The target is a PFL domain-containing protein from Streptomyces, and the sequence shown may be only one of its domains: MNSRAAEGIPVDVETMRRTIDRALVLRSKPLVRTELEELEGLLRGHIEVILPDAVQRTERLWRGSREWYLDRSTLGTVANNVRLGLGDEPMGNYVHVTRLARDCGWLLSRHAERASS
The starting binder is a nanobody, numbered like the target by simple position along the chain: EVQLVESGGGLVQAGGSLRLSCAASGSTSSIIAMRWYRQAPGKQRELVASIGSSGSTSYVDSVKGRFTISRDNAENTLYLQMNSLKPEDTAVYYCWDLSYSPGFPSYWGQGTQVTVSS

A model of the two together, with the target as the first chain:
């Protein structure tokens, strides 16, 4: 139960981690379009749940600090990637889904840090 | 740039229901996520519910099961259906969005008052 008044939306870490893990093992499997579509949709949904909290946390940092610059740069990349979809080329789609998985993992790790402070 | 206008607030008795709307206009195709926040007098603004462009929803525990966030993409309108209202739900409710563009602009509505009487 997220009753400790943590700021930000509660997230189902286990489900999101499972989605990430599914995407990260694609390298060892034949690339199936329908699986890539499913994973892309799930990862997009996960990112869209966490990303607003990460943006708002960055807005509370000291503008100009090293932390602020690094987070802002990474969040910009995450936001750009999440609005892109799948194309026609299977390898390009694999790269896209893998990138979404790594972005989701980064967001999730930063979300967990919020809970420990 | 996105403009947000909330409506649907009012006075309601405890146990009652209310539906808030937030009309979004402008560069709405760049919206990544939308949220409802609320702020009671003298308190910090707090998150209520979030919905992503893909339809994924999330809620804080205090409203889960009672509130439903939804979005009509054709009308670019965000909704918050509030059931089983309690006096502690009394607040100004704000619509918020996160848009893709340089600098990560986020936009706020002006808010709509919800008052729940005991």
């Amino acid at each position: 139960m997220n009753s400790r008044a943590a700021e930000g939306i509660p997230v189902d870490v286990e489900t999101m981690r499972r989605t990430i893990d599914r995407a990260l093992v694609l390298r060892s499997k034949p690339l199936v379009r329908t699986e890539l579509e499913e994973l892309e949709g799930l990862l997009r949904g996960h990112i869209e749940v966490i990303l607003p909290d990460a943006v708002q946390r960055t807005e509370r940092l000291w503008r100009g600090s090293r932390e602020w610059y690094l987070d802002r740069s990474t969040l910009g990349t995450v936001a750009n990637n999440v609005r892109l979809g799948l194309g026609d080329e299977p390898m390009g789609n694999y790269v896209h889904v893998t990138r979404l998985a790594r972005d989701c993992g980064w967001l999730l790790s930063r979300h967990a840090e919020r809970a420990s402070s | 740039e996105v403009q947000l206008v909330e409506s649907g607030g009012g006075l309601v008795q405890a146990g009652g229901s209310l539906r808030l709307s937030c009309a979004a206009s402008g560069s709405t195709s760049s919206i990544i996520a939308m949220r409802w926040y609320r702020q009671a007098p003298g308190k910090q603004r707090e998150l209520v519910a979030s919905i992503g462009s893909s339809g994924s929803t999330s809620y804080v525990d205090s409203v889960k099961g009672r509130f439903t966030i939804s979005r009509d993409n054709a009308e670019n309108t965000l909704y918050l259906q509030m059931n089983s209202l309690k006096p502690e739900d009394t607040a100004v409710y704000y619509c918020w969005d996160l848009s893709y563009s340089p600098g990560f602009p986020s936009y706020w509505g002006q808010g709509t008052q919800v008052t729940v009487s005991s």
Every structure and every outcome described here is a computer's prediction; nothing has been measured at the bench.

The first mutant carries Tyr59Pro. Tyr59 sits in CDR2 of the binder, where it only grazes the target's Ile9 and Pro10. The mutant scores level with the starting design, so the start remains the best design so far. Pro59 still grazes Pro10. Elsewhere, the binder's Arg35 loses a hydrogen bond to the backbone of the target's Val49, and Leu47 and Trp96 each give up a little packing. A likely reason for the small effect is that Tyr59 had little contact to lose.

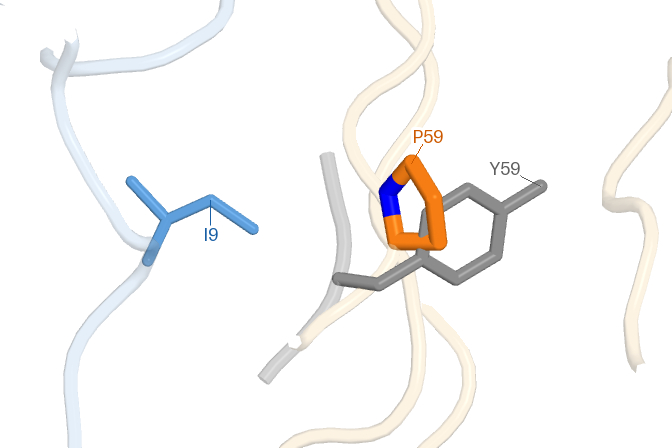
Close-up of Tyr59Pro near the target's Ile9, with the old side chain in gray, the new one in orange and the target in blue. Throughout, dashed lines are the polar contacts of just the one model drawn; some don't hold up in repeat predictions, and the text doesn't count them.

Next comes Arg35Phe, in CDR1. In the best design so far, Arg35 does three jobs: its side chain hydrogen-bonds to the backbone of the target's Val49, it packs against Pro52, and it forms a salt bridge with Asp53. The mutant scores far below the best design so far and is dropped. The model can no longer place the binder with any confidence, so there are no new contacts to read. Phenylalanine is bulky but uncharged, and so cannot pair with Asp53, which probably accounts for much of the damage.

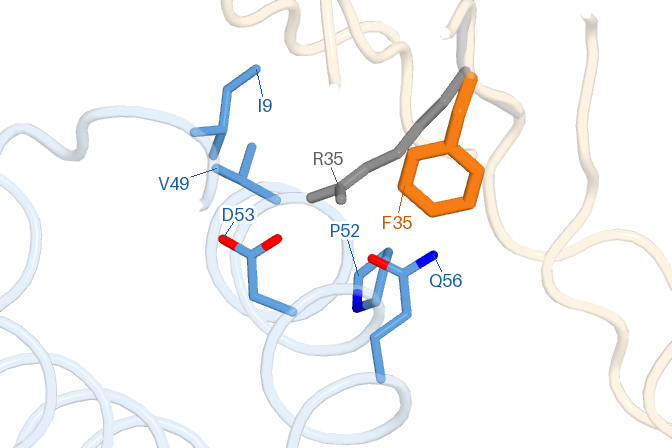
Close-up of Arg35Phe, laid onto the earlier design's pose, with the target's Ile9, Val49, Pro52, Asp53 and Gln56.

The third mutant changes Ser53 to arginine (Ser53Arg). This CDR2 serine hydrogen-bonds to the target's Glu48 twice over, through its backbone and through its side chain. The mutant scores above the starting design and becomes the best design so far. Arg53 keeps the backbone hydrogen bond but not the side-chain one, and Trp96 loses its packing on Gln56. The listed contacts therefore shrink while the score rises. One plausible reason is that a positive charge is welcome near the negative Glu48, even without a direct salt bridge.

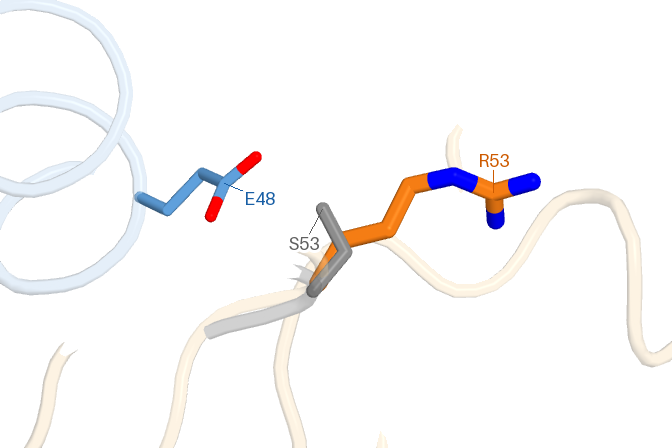
Close-up of Ser53Arg beside the target's Glu48.

Ser58Gly is tried on top of that. Ser58, also in CDR2, packs on the target's Ile9, and its side chain hydrogen-bonds to the backbone of Pro10. The mutant scores above its parent, so the glycine is carried forward. Gly58 merely grazes Ile9, and the hydrogen bond is gone. Meanwhile the binder's Arg53 comes close to the target's Arg83, a pairing of like charges that should be mildly unfavorable. The contacts don't explain this gain.

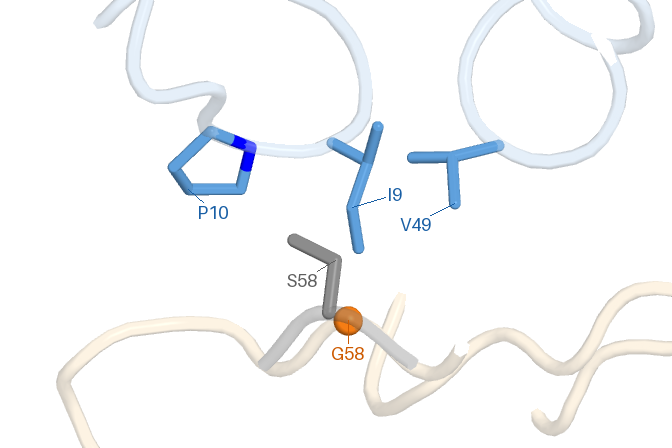
Close-up of Ser58Gly with the target's Ile9, Pro10 and Val49.

Arg35Lys returns to the CDR1 arginine, which still bonds to Val49's backbone, packs on Pro52 and pairs with Asp53. Lysine keeps the positive charge but swaps arginine's broad, flat head for a single amine. The result scores far below the best design so far, which stands. Again no trustworthy placement emerges. Since the charge is preserved, charge alone seems not to be enough here; the shape of arginine's head and its ability to make several hydrogen bonds probably matter too.

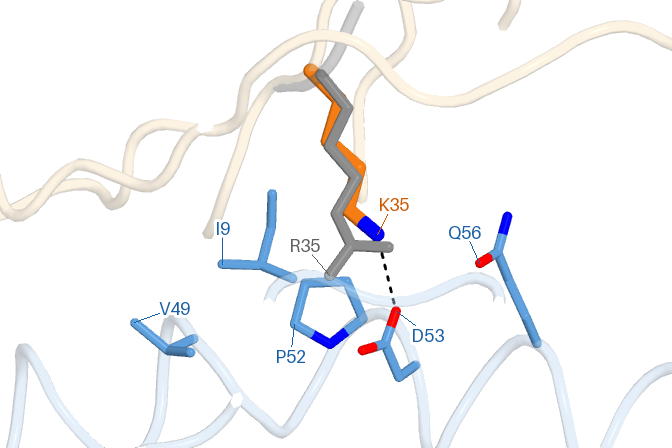
Close-up of Arg35Lys with the target's Ile9, Val49, Pro52, Asp53 and Gln56.

In the next mutant, Arg53Tyr replaces the arginine introduced earlier. Arg53 holds Glu48 through a backbone hydrogen bond and lies near the like-charged Arg83 of the target. The change is expected to hurt: the mutant scores below the best design so far, and Arg53 stays. Tyr53 retains the backbone bond and removes the clash of charges, yet that doesn't rescue it. Tyrosine is neutral, as serine was, so the pattern fits the idea that a positive charge near Glu48 is useful.

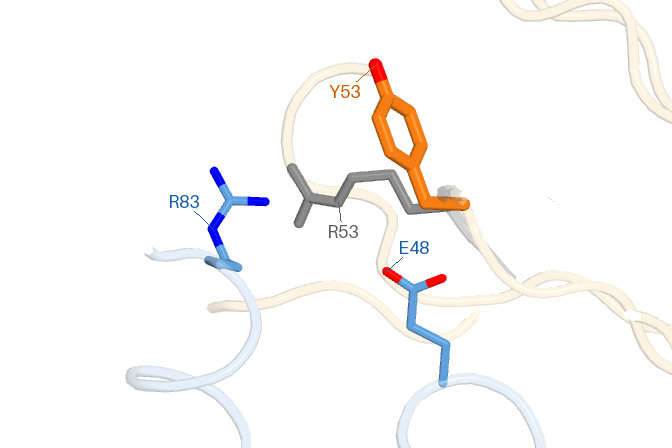
Close-up of Arg53Tyr with the target's Glu48 and Arg83.

Arg35Glu tests the same CDR1 position with the opposite charge. The residue being replaced has the contacts already described, with Val49, Pro52 and Asp53 of the target. This mutant scores far below the best design so far and is not kept. The model finds no placement it can stand behind. Glutamate would bring a negative charge up to the negative Asp53, so repulsion in place of a salt bridge is the likely problem.

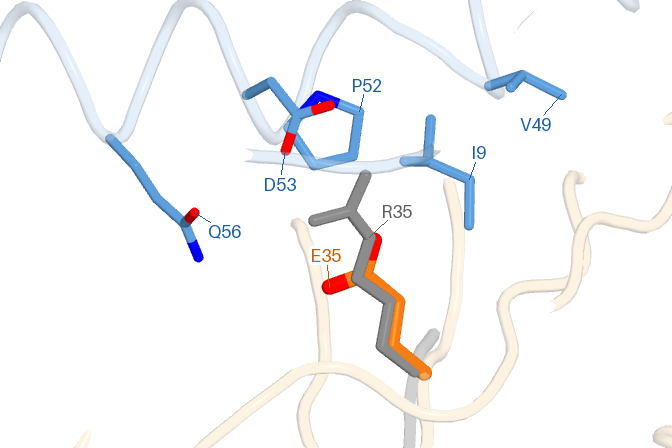
Close-up of Arg35Glu, laid onto the earlier design's pose, with the target's Ile9, Val49, Pro52, Asp53 and Gln56.

Three changes then arrive together: Arg35Lys/Gly52Ala/Leu98Met. Arg35 has its usual three contacts, Gly52 in CDR2 grazes Glu48, and Leu98 in CDR3 packs on the target's Leu51, Pro52 and Val55. The combination scores below the best design so far, which is unchanged. This time there is a pose to examine, but it is shifted. Lys35 makes a salt bridge with Asp53 and a hydrogen bond to Gln56, Ala52 packs on Val49, and Met98 loses Leu51. Arg53 also gives up its backbone bond to Glu48. With three changes and a moved binder, no single one can be blamed.

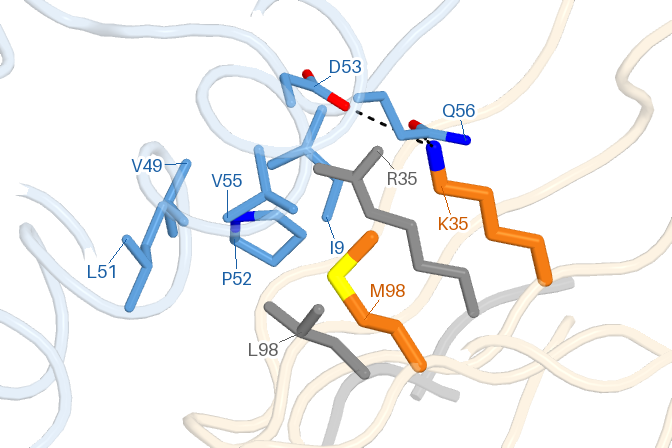
Close-up of Arg35Lys and Leu98Met with the target's Ile9, Val49, Leu51, Pro52, Asp53, Val55 and Gln56.

Ile32Thr concerns a CDR1 residue whose one listed contact is packing against the target's Leu51. The mutant scores far below the best design so far, and the isoleucine remains. The binder's placement is lost altogether. Threonine is smaller and more polar than isoleucine, so it probably makes a poorer partner for a greasy leucine, though the size of the drop is more than that one contact would suggest.

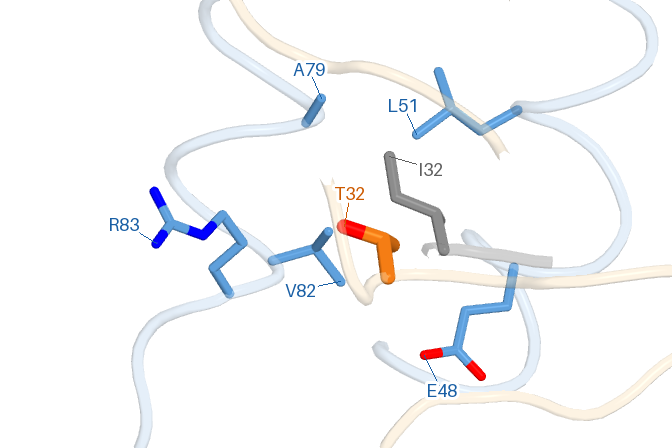
Close-up of Ile32Thr with the target's Glu48, Leu51, Ala79, Val82 and Arg83.

Gly103Ser adds a small polar side chain in CDR3, where Gly103 lightly touches the target's Arg72. The mutant scores below its parent and is set aside. Ser103 touches Arg72 just as lightly, but nearby Tyr100 loses its hydrogen bond to the target's Asn80. Glycine is the most flexible residue, so the serine may stiffen the loop slightly and disturb its neighbors.

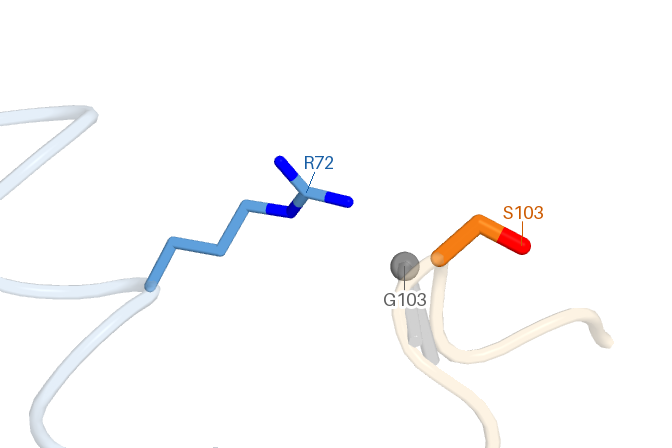
Close-up of Gly103Ser beside the target's Arg72.

The next mutant combines three CDR3 changes: Tyr100Arg/Pro105Lys/Ser106Tyr. Tyr100 packs on Ala79, Asn80 and Arg83 of the target and hydrogen-bonds to Asn80; Pro105 and Ser106 have no steady contact. Together the changes score above the previous best, and all three are carried forward. Arg100 covers the same three residues but sits near the like-charged Arg83, while Lys105 still touches nothing steadily. Tyr106 packs on Val55 and Glu59 and hydrogen-bonds to Glu59, and Ile32 gains packing on Ala79, Val82 and Arg83. Tyr106's new contacts are an attractive explanation, but this mutant alone can't separate the three changes.

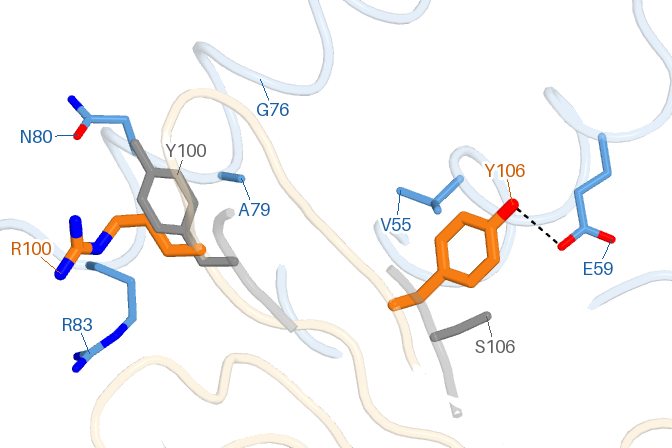
Close-up of Tyr100Arg and Ser106Tyr with the target's Val55, Glu59, Gly76, Ala79, Asn80 and Arg83.

Ser29Arg/Ser50Arg/Tyr59Gln spreads over CDR1 and CDR2. Ser29 makes a backbone hydrogen bond to the target's Arg83, Ser50 packs on Ile9, and Tyr59 grazes Ile9 and Pro10. The trio scores far below the best design so far and goes no further. Arg29 keeps its backbone bond, Arg50 packs on Ile9 and Val49, and Gln59 grazes Ile9. Leu47, Ser56 and Trp96 each lose packing. Large charged side chains may crowd or unsettle this region, but the changes can't be judged separately.

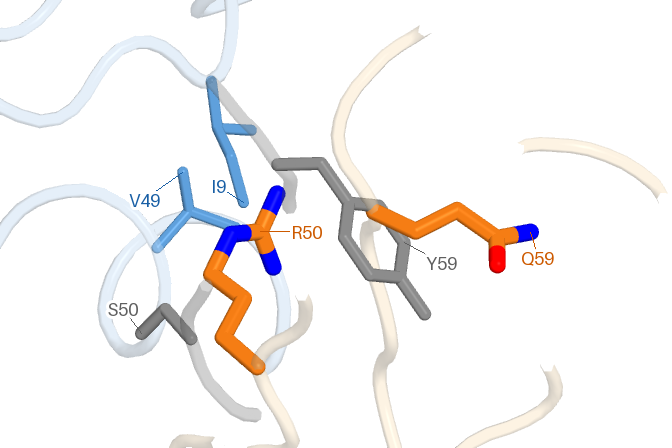
Close-up of Ser50Arg and Tyr59Gln with the target's Ile9 and Val49.

Ser29Glu/Trp96Arg/Arg100Gln is the next combination. Ser29 has its backbone bond to Arg83, Trp96 in CDR3 packs on Pro52 and Gln56, and Arg100 packs on Ala79, Asn80 and Arg83. The mutant scores far below the best design so far, which stays put. Arg96 gains a salt bridge with the target's Glu59, and Gln100 hydrogen-bonds to Asn80. Against that, Glu29 only brushes Arg83, Ile32 loses packing, and Tyr106 loses its bond to Glu59. The new polar contacts evidently don't compensate in the model, though which change costs most is unclear.

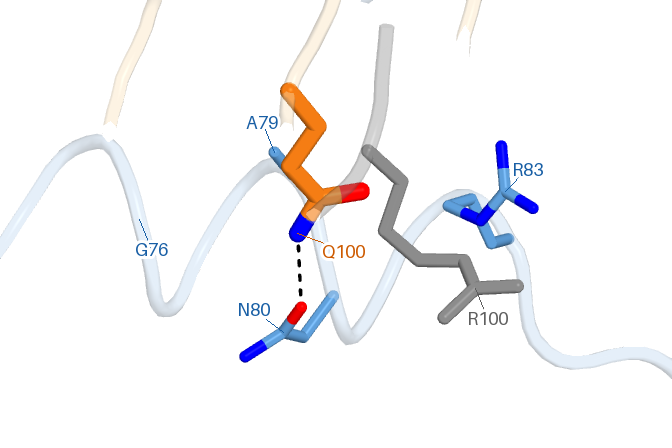
Close-up of Arg100Gln with the target's Gly76, Ala79, Asn80 and Arg83.

Trp96Gln takes up the tryptophan by itself, with its packing on Pro52 and Gln56. The mutant scores below the best design so far, so Trp96 is retained. Gln96 has no steady contact with the target. Arg100 picks up a hydrogen bond to Asn80, but Ile32 loses Leu51, Ala79 and Val82. Glutamine lacks tryptophan's broad aromatic surface, which likely explains the lost packing.

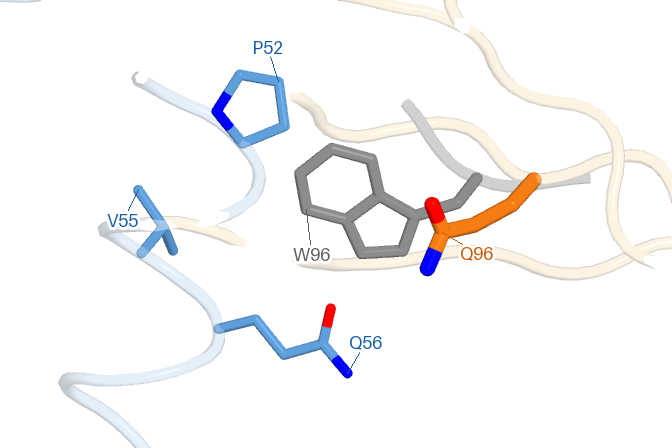
Close-up of Trp96Gln with the target's Pro52, Val55 and Gln56.

Arg100Tyr puts the original tyrosine back while leaving Lys105 and Tyr106 in place. Arg100 packs on Ala79, Asn80 and Arg83, close to the latter's like charge. The two versions score about the same, and the arginine version is kept. Tyr100 packs on the same residues and regains the hydrogen bond to Asn80, but Ser29's backbone bond to Arg83 disappears. Gains and losses may simply cancel. The tie also suggests that the earlier three-change gain owes little to Arg100.

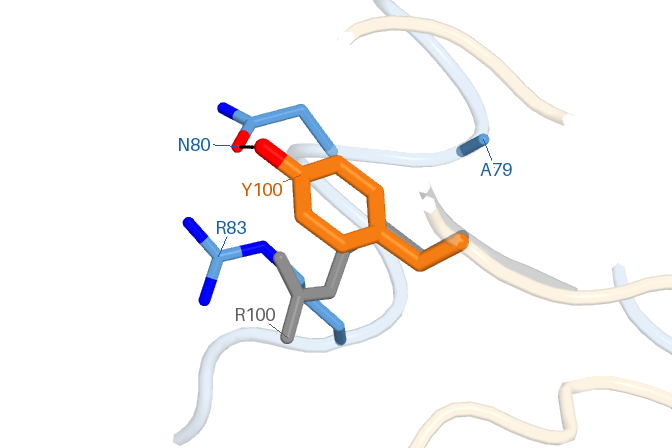
Close-up of Arg100Tyr with the target's Ala79, Asn80 and Arg83.

Ser29Gly/Ser54His/Gly103Tyr touches all three CDRs. Ser29 bonds to Arg83 through its backbone, Ser54 bonds to Glu48 through both backbone and side chain, and Gly103 grazes Gly76 and Ala79. The mutant scores below the best design so far and is not adopted. His54 keeps both bonds and packs on Arg44 and Glu48, and Tyr103 packs on Arg72. However, Gly29 has no steady contact, and Ile32 loses Leu51, Ala79 and Val82. That loss may outweigh the additions, but the changes remain entangled.

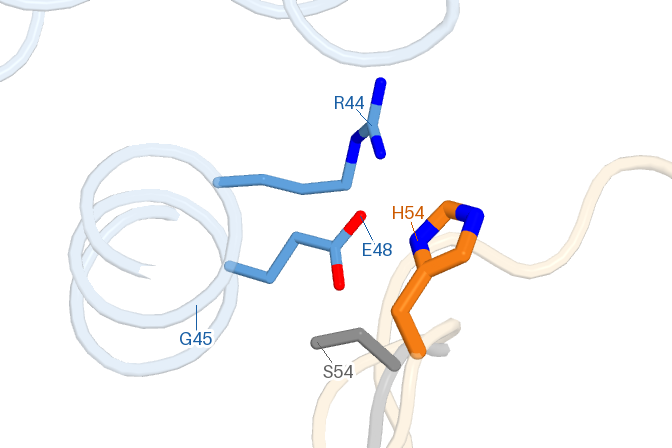
Close-up of Ser54His with the target's Arg44, Gly45 and Glu48.

The overall best design is therefore the start plus Ser53Arg, Ser58Gly, Tyr100Arg, Pro105Lys and Ser106Tyr, and it is predicted to be far better than the start: EVQLVESGGGLVQAGGSLRLSCAASGSTSSIIAMRWYRQAPGKQRELVASIGRSGSTGYVDSVKGRFTISRDNAENTLYLQMNSLKPEDTAVYYCWDLSRSPGFKYYWGQGTQVTVSS

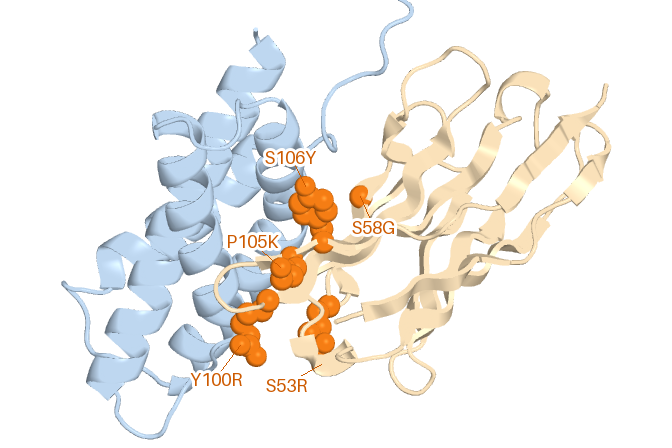
The whole final complex, with the target in pale blue, the binder in pale orange and the side chains that differ from the start as orange spheres.

What does this target want from a binder? The predictions favor arginine at position 35, facing Asp53, Pro52 and Val49: phenylalanine, glutamate and lysine all fail there alone, and lysine in company also scores lower. They favor a greasy side chain at 32, against Leu51 and its neighbors, and a broad aromatic one at 96, over Pro52 and Gln56. Near Glu48, position 53 does better with positive arginine than with neutral serine or tyrosine. Position 58 prefers glycine to serine, for reasons the contacts don't reveal.

Position 100 accepts arginine or tyrosine equally. Tyrosine at 106, reaching Val55 and Glu59, is a promising addition, though its share of the gain was never separated from that of Lys105. Glycine at 103 is best left alone: serine scores lower, and so does tyrosine, if only in company. Position 59 tolerates proline, so it seems to carry little of the interface. The main things to avoid are losing the charge or shape of Arg35, putting polar residues where Ile32 and Trp96 pack, and assuming that a new hydrogen bond or salt bridge will repay lost packing.